Client: An exposed methionine lies among acidic side chains on my target, the LexA repressor DNA-binding domain-containing protein from Paenibacillus.

The target sequence is MERLSRRQEEAFQAIKEYFRDNGYPPTSRELGDMMGIASSSTAHGYLERLEKKGYIKRTSSTPRGIKILKEVDYFGE

My starting nanobody is QVQLVESGGGLVQAGGSLRLSCAASGSISSYIRMGWYRQAPGKQRELVAAIYRSGIIRYADSVKGRFTLSRDNAKNTVYLQMNSLKPEDTAVYYCNVFRFSRYWGQGTQVTVSS

Structure prediction before any mutation:
Amino acid sequence: MERLSRRQEEAFQAIKEYFRDNGYPPTSRELGDMMGIASSSTAHGYLERLEKKGYIKRTSSTPRGIKILKEVDYFGE
Amino acid sequence: QVQLVESGGGLVQAGGSLRLSCAASGSISSYIRMGWYRQAPGKQRELVAAIYRSGIIRYADSVKGRFTLSRDNAKNTVYLQMNSLKPEDTAVYYCNVFRFSRYWGQGTQVTVSS
Repeated sequence: MERLSRRQEEAFQAIKEYFRDNGYPPTSRELGDMMGIASSSTAHGYLERLEKKGYIKRTSSTPRGIKILKEVDYFGE
Repeated sequence: QVQLVESGGGLVQAGGSLRLSCAASGSISSYIRMGWYRQAPGKQRELVAAIYRSGIIRYADSVKGRFTLSRDNAKNTVYLQMNSLKPEDTAVYYCNVFRFSRYWGQGTQVTVSS
């Protein structure tokens, strides 16, 4: 499995936590809010990298079209 | 491992106020989300209020306008100001922080008498 950077790992865990709390995935803007990122294009970039590394899949043209493909706990719990 | 110390719970009459505090053992600015959940007897634990790294705050609909969440990064502490309390706010209130895993406080009882 391809490694995530520390920031990419934060993004992935934020997506999982949002889904756990809400029953649906975050938008790019909501992810940015969780990560402290003001730019939606930067938040989108994290989604793109997570998808290329096989952690999520996105359905284009759907604001909440993220599917989580992997369960990863980098702190070993 | 994160240690969380909650305080400020207690018994209060309906219409009253309480302020909950949660002090974290580490720097809270690194967490994606900090906040408060509550669990009433026979009910599932529910989100009450959360603050995200950006500073955006999310409240449960049932507490909007009555509860205010704030954060003091220098003291590694979050506060929940609870005004206009109702008997249905009676629950154990849990501090929660999240970055890669969830960490929970021990809980503090809030009881609102009618």

Consultant: Every structure and binding change here is computed, not measured. Numbering is sequential along each chain. Edited residues belong to the binder, and the partners they touch belong to the target.

Client: Arg102 in CDR3 forms salt bridges with Glu17 and Asp21 and lies against the like-charged Arg20. How well does Arg102Lys bind?

Consultant: Probably less well than the starting design, our incumbent. The model cannot place this mutant confidently, so keeping the positive charge is evidently not enough.

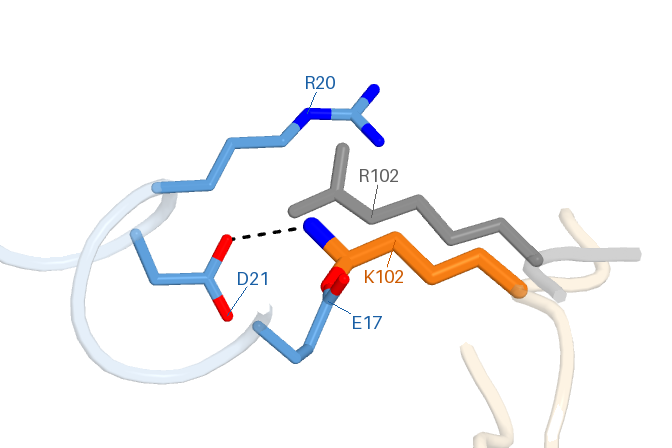
Arg102Lys near Glu17, Arg20 and Asp21, with the old side chain gray, the new one orange and target residues blue. Each close-up shows one of several predicted models, with close polar atoms joined by dashes; the text counts only contacts that most of the models share.

Client: Ser54 in CDR2 nestles against Asp33 and hydrogen-bonds to its backbone. Is Ser54Glu an improvement?

Consultant: No, a predicted regression, with no reliable pose. A longer, acidic side chain may be unwelcome beside an aspartate.

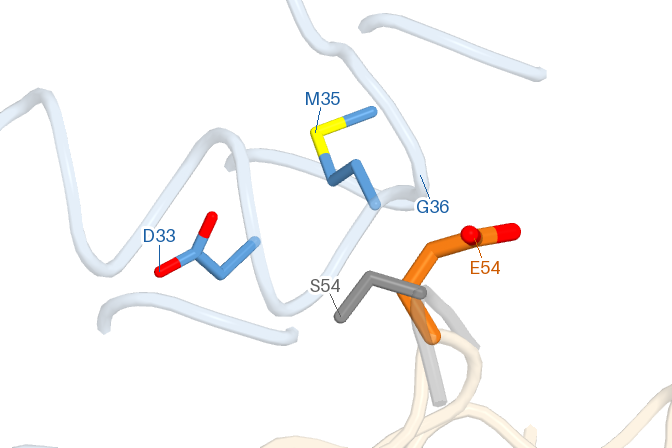
Ser54Glu near Asp33, Met35 and Gly36.

Client: Phe100 in CDR3 rests on Glu9 and Glu10. Does Phe100Tyr hold the target more firmly?

Consultant: Less firmly, the model predicts. The binding arrangement becomes uncertain; perhaps the added hydroxyl fits poorly there.

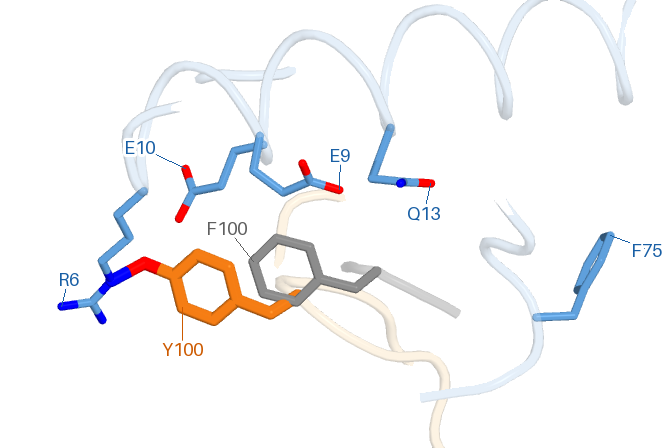
Phe100Tyr near Arg6, Glu9, Glu10 and Gln13.

Client: Tyr52 in CDR2 leans on Met34, while Ser101 in CDR3 only grazes Phe75 and Glu77. How does Tyr52Arg with Ser101Thr bind?

Consultant: Probably less well, and no trustworthy pose emerges. A charged group may suit methionine less than a ring does, but either edit could be responsible.

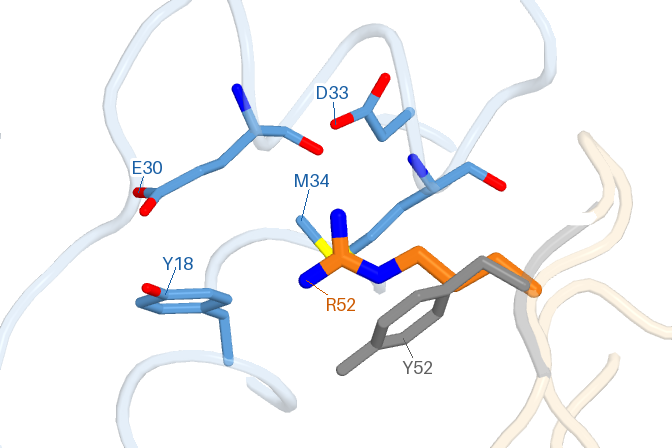
Tyr52Arg laid onto the earlier design's pose, near Tyr18, Asp33 and Met34.

Client: Back to Phe100, over Glu9 and Glu10. Does Phe100Pro improve binding?

Consultant: No, the prediction is a regression, without a dependable structure. Proline offers less reach and could distort the loop.

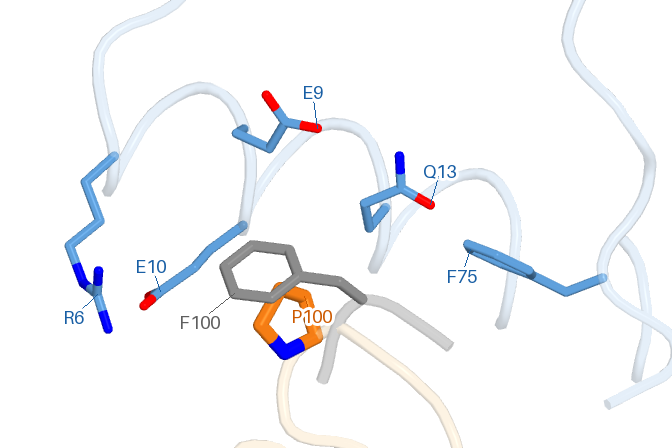
Phe100Pro near Glu9, Glu10 and Gln13.

Client: Arg99 in CDR3 pairs with Glu10 near Arg6, and Arg102 pairs with Glu17 and Asp21. Does Arg99Tyr with Arg102Gln grip more firmly?

Consultant: Less firmly, by prediction, and its placement is unclear. Removing two positive charges facing an acidic helix may cost too much.

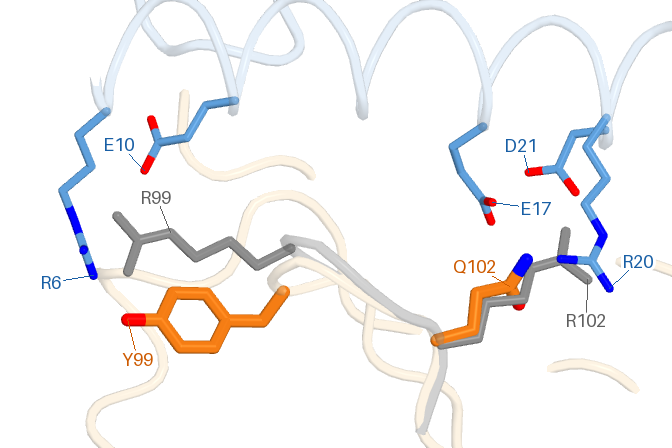
Arg99Tyr and Arg102Gln laid onto the earlier design's pose, near Glu10, Glu17 and Asp21.

Client: Arg53 in CDR2 makes a salt bridge with Glu10, sits near Arg7 and covers Met35 and Gly36. How well does Arg53Lys bind?

Consultant: Probably about as well, so the incumbent stays. Lysine still covers Met35 and Gly36 near Arg7, but both this position and the binder's Ile32 lose Glu10. That salt bridge appears dispensable.

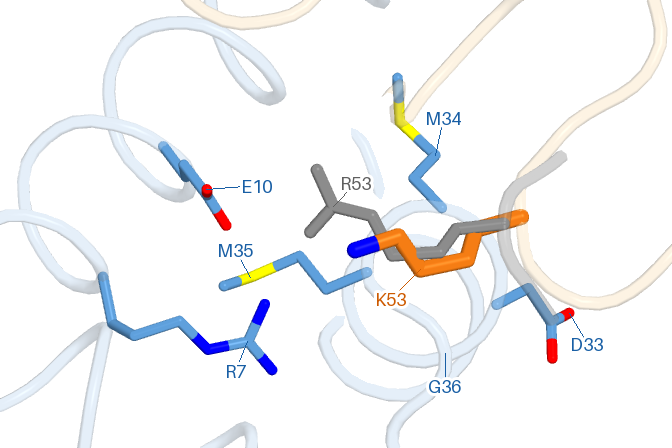
Arg53Lys near Arg7, Glu10, Met35 and Gly36.

Client: Ile32 in CDR1 touches Glu10, Ala14 and Met34; Phe98 in CDR3 covers Gln13, Ala14 and Glu17. Is Ile32Phe with Phe98Gly an improvement?

Consultant: No, a computed regression, with no convincing pose. Glycine may leave a gap that a ring on another loop cannot fill.

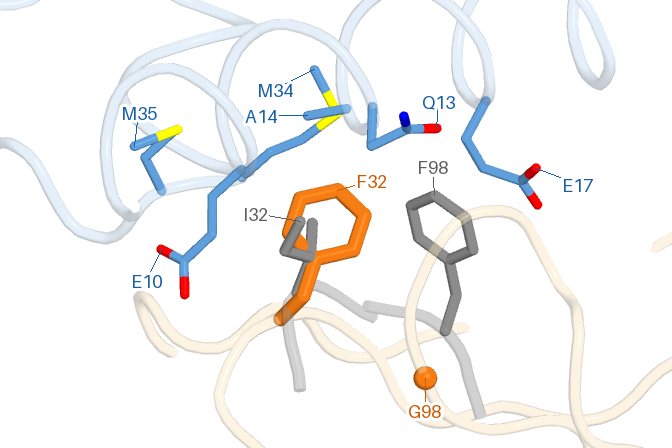
Ile32Phe and Phe98Gly laid onto the earlier design's pose, near Gln13, Ala14 and Met34.

Client: Ser101 skims Phe75 and Glu77, beside Arg102 and its bridges to Glu17 and Asp21. Does Ser101Asn with Arg102Pro bind more firmly?

Consultant: It is expected to bind less firmly, and the model settles on no arrangement. Proline might bend CDR3 unfavorably, though its effect is not isolated.

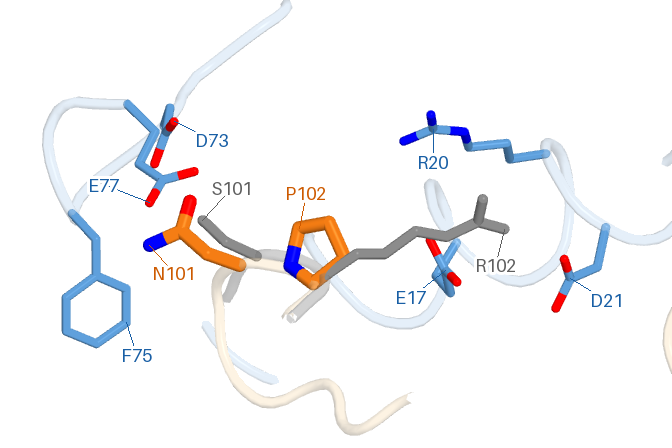
Ser101Asn and Arg102Pro laid onto the earlier design's pose, near Glu17, Asp21, Phe75 and Glu77.

Client: Ile32 sits against Glu10, Ala14 and Met34, and Ser54 against Asp33. How does Ile32Ser with Ser54Gln bind?

Consultant: Probably less well, again without a reliable structure. Lost nonpolar surface at 32 or crowding at 54 could explain it.

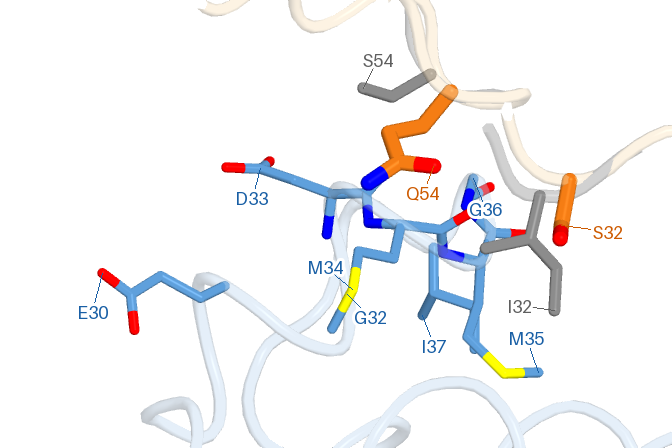
Ile32Ser and Ser54Gln laid onto the earlier design's pose, near Asp33, Met34 and Met35.

Client: Ile56 in CDR2 also rests on Asp33. Is Ile56Val an improvement?

Consultant: Yes, a predicted improvement, and it becomes the incumbent. The smaller valine still touches Asp33, so the contacts do not explain the gain.

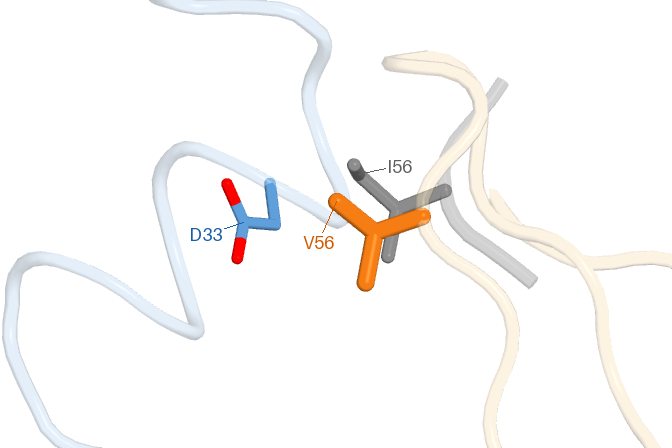
Ile56Val beside Asp33.

Client: Arg33 in CDR1 bridges to Glu17 and Asp21, and Phe100 now touches Arg6, Glu9 and Glu10. Does Arg33Lys with Phe100Leu hold more firmly?

Consultant: Yes, far more firmly in the prediction, and both edits join the incumbent. Lysine keeps both salt bridges, leucine trades Arg6 for Gln13, and the binder's Arg53 gains a backbone-to-backbone hydrogen bond with Met34. The loops may seat better, but neither edit can take sole credit.

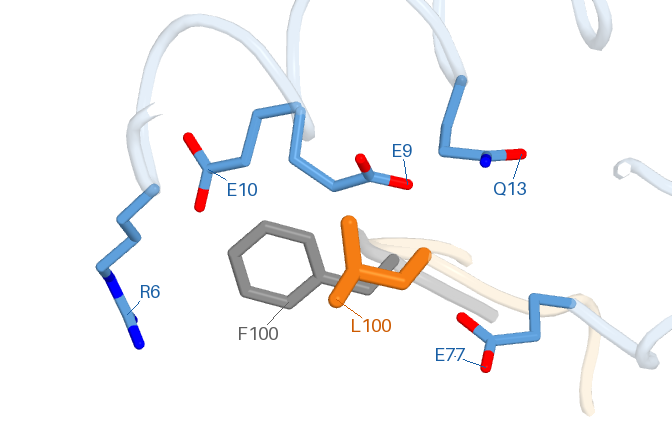
Phe100Leu near Arg6, Glu9, Glu10 and Gln13.

Client: In CDR2, Tyr52 now lies on Asp33 and Met34, and Arg58 hydrogen-bonds to Asn22. How does Tyr52Arg with Arg58Ser bind?

Consultant: Probably far less well. Arg52 keeps both partners, but Ser58 makes no lasting contact, and the binder's Arg53 loses its bond to Met34. Serine seems too short to reach Asn22, although Tyr52Arg may share the blame.

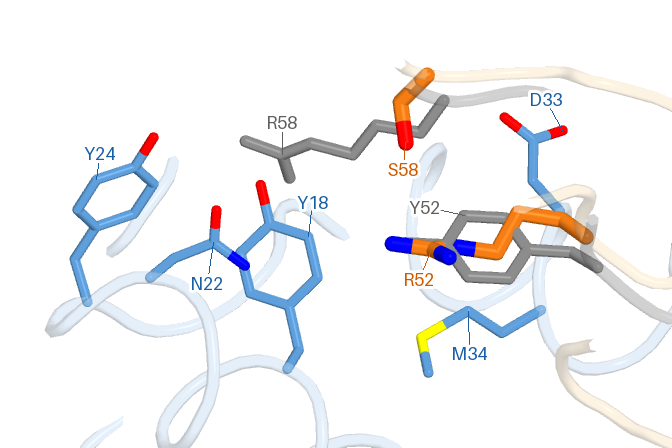
Tyr52Arg and Arg58Ser near Asn22, Tyr24, Asp33 and Met34.

Client: Ser54 bonds to the Asp33 backbone, and Arg99 pairs with Glu10. Is Ser54Asn with Arg99Thr an improvement?

Consultant: No, a modelled regression. Asparagine still bonds to Asp33, but threonine has no steady partner. Despite new contacts elsewhere, the binder also loses its Arg53 bond to Met34 and its Phe98 contact with Ala14. The missing Glu10 salt bridge plausibly contributes.

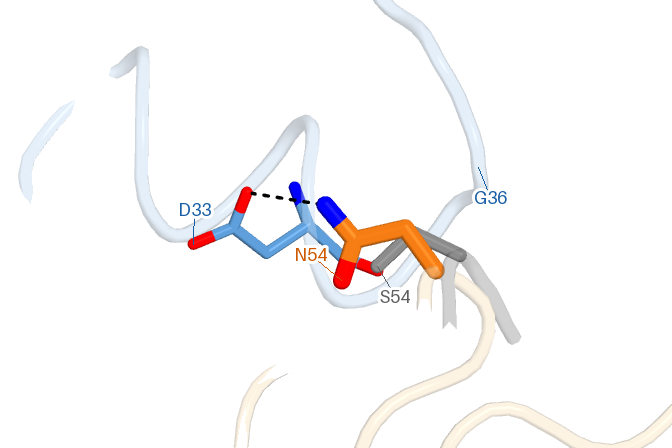
Ser54Asn beside Asp33 and Gly36.

Client: With Ser54 on Asp33 and Phe98 across Gln13, Ala14 and Glu17, does Ser54Gly with Phe98Leu bind more firmly?

Consultant: Far less firmly, the model says. Glycine loses the hydrogen bonds, leucine keeps only Glu17, and the binder's Ile32 comes away from Ala14 and Met34. Shrinking both residues seems to loosen their neighbors too.

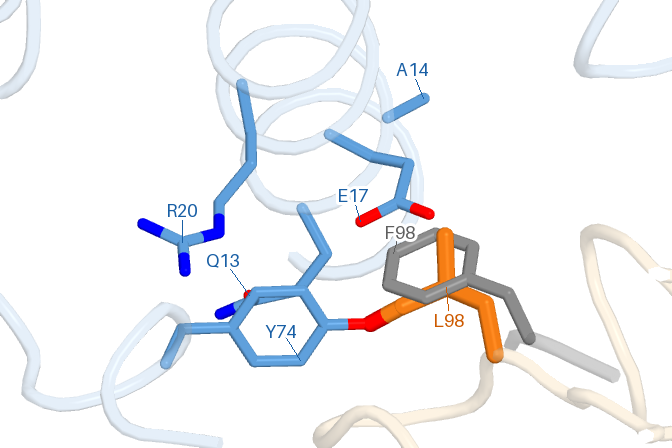
Phe98Leu near Gln13, Ala14 and Glu17.

Client: How well does Phe98Ile bind on its own, replacing that ring over Gln13, Ala14 and Glu17?

Consultant: Probably less well. Isoleucine also keeps only Glu17, while neighboring contacts rearrange. This single edit suggests that the flat ring covers the helix better than a branched chain.

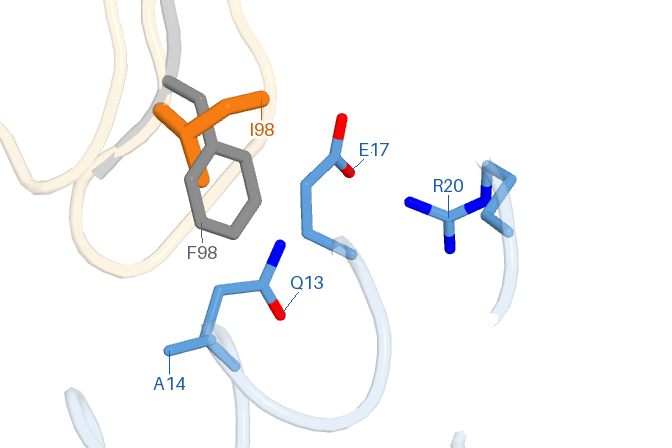
Phe98Ile near Gln13, Ala14, Glu17 and Arg20.

Client: Ile32 touches Glu10, Ala14 and Met34; Arg102 pairs with Glu17 and Asp21 beside Arg20. Is Ile32Leu with Arg102Ser an improvement?

Consultant: Yes, a predicted improvement, and both edits are carried forward. Leucine trades Ala14 for Met35, and serine hydrogen-bonds to Glu17. The binder's framework Leu47 meets Asp21, while its Arg53 loses the Glu10 bridge. Nonpolar contact with both methionines, or relief from Arg20's repulsion, may outweigh the lost salt bridges. Since lysine at 102 fares worse, charge alone is a poor guide there.

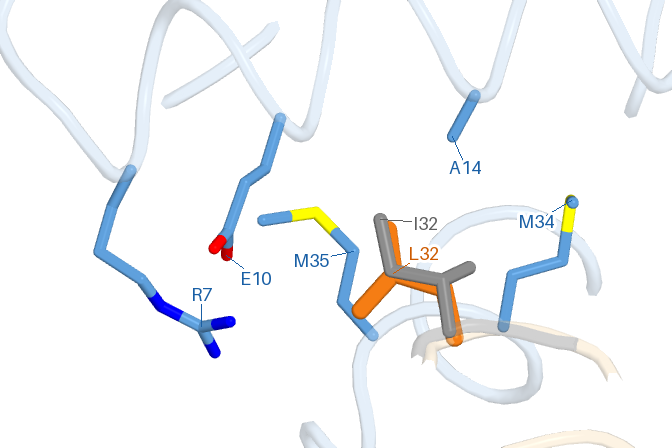
Ile32Leu near Glu10, Ala14, Met34 and Met35.

Client: Ser54 still bonds to Asp33, and Phe98 still spans Gln13, Ala14 and Glu17. Does Ser54Thr with Phe98Tyr hold more firmly?

Consultant: No, far less firmly by prediction. Threonine still bonds to Asp33 and adds Gly36; tyrosine hydrogen-bonds to Gln13 but leaves Ala14. The binder's Leu32 slips from Met35 to Ala14, and its Leu100 loses Glu9 and Tyr74. The added bulk may disturb the fit despite new polar contacts.

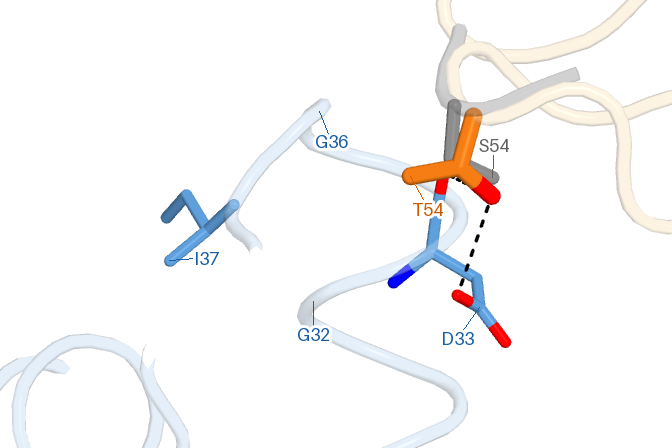
Ser54Thr near Gly32, Asp33, Gly36 and Ile37.

Client: Which design comes out best overall?

Consultant: The one carrying Ile32Leu, Arg33Lys, Ile56Val, Phe100Leu and Arg102Ser. It is predicted to bind far better than the start, with a confidently modelled interface.

Its sequence is QVQLVESGGGLVQAGGSLRLSCAASGSISSYLKMGWYRQAPGKQRELVAAIYRSGVIRYADSVKGRFTLSRDNAKNTVYLQMNSLKPEDTAVYYCNVFRLSSYWGQGTQVTVSS

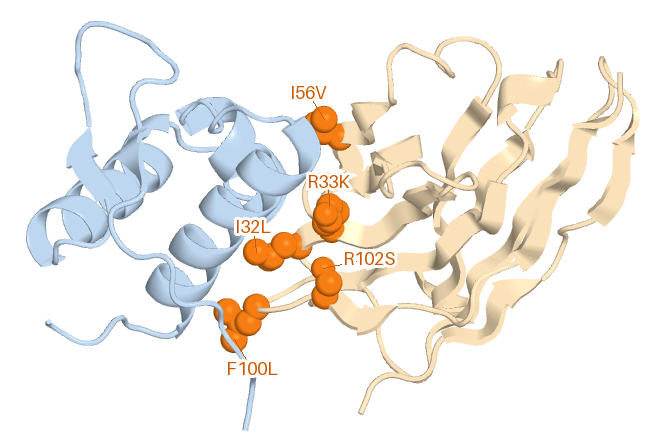
The final complex, with the target pale blue, the binder pale orange and side chains that differ from the start as orange spheres.

Client: So what does this target want from a binder?

Consultant: The predictions favor selected positive charges around close nonpolar packing. The binder's Lys33 pairs with the target's Glu17 and Asp21, supported by hydrogen bonds from framework Tyr37, and its Arg99 pairs with Glu10. At 102, a small polar serine can serve beside Glu17.

For packing, they favor phenylalanine at 98 over the target's Ala14, leucine at 32 against Met34 and Met35, and leucine at 100 along Glu9, Glu10 and Gln13, though both leucines arrive with other edits. In CDR2, they favor Tyr52 on Met34, small Ser54 and Val56 against Asp33, and a long Arg58 reaching Asn22 and Tyr24. Position 53 takes arginine or lysine.

They argue against proline at 100 or 102, tyrosine at 100, and replacing Ser54 or Phe98: every mutant that changes either of those two is predicted to bind less well.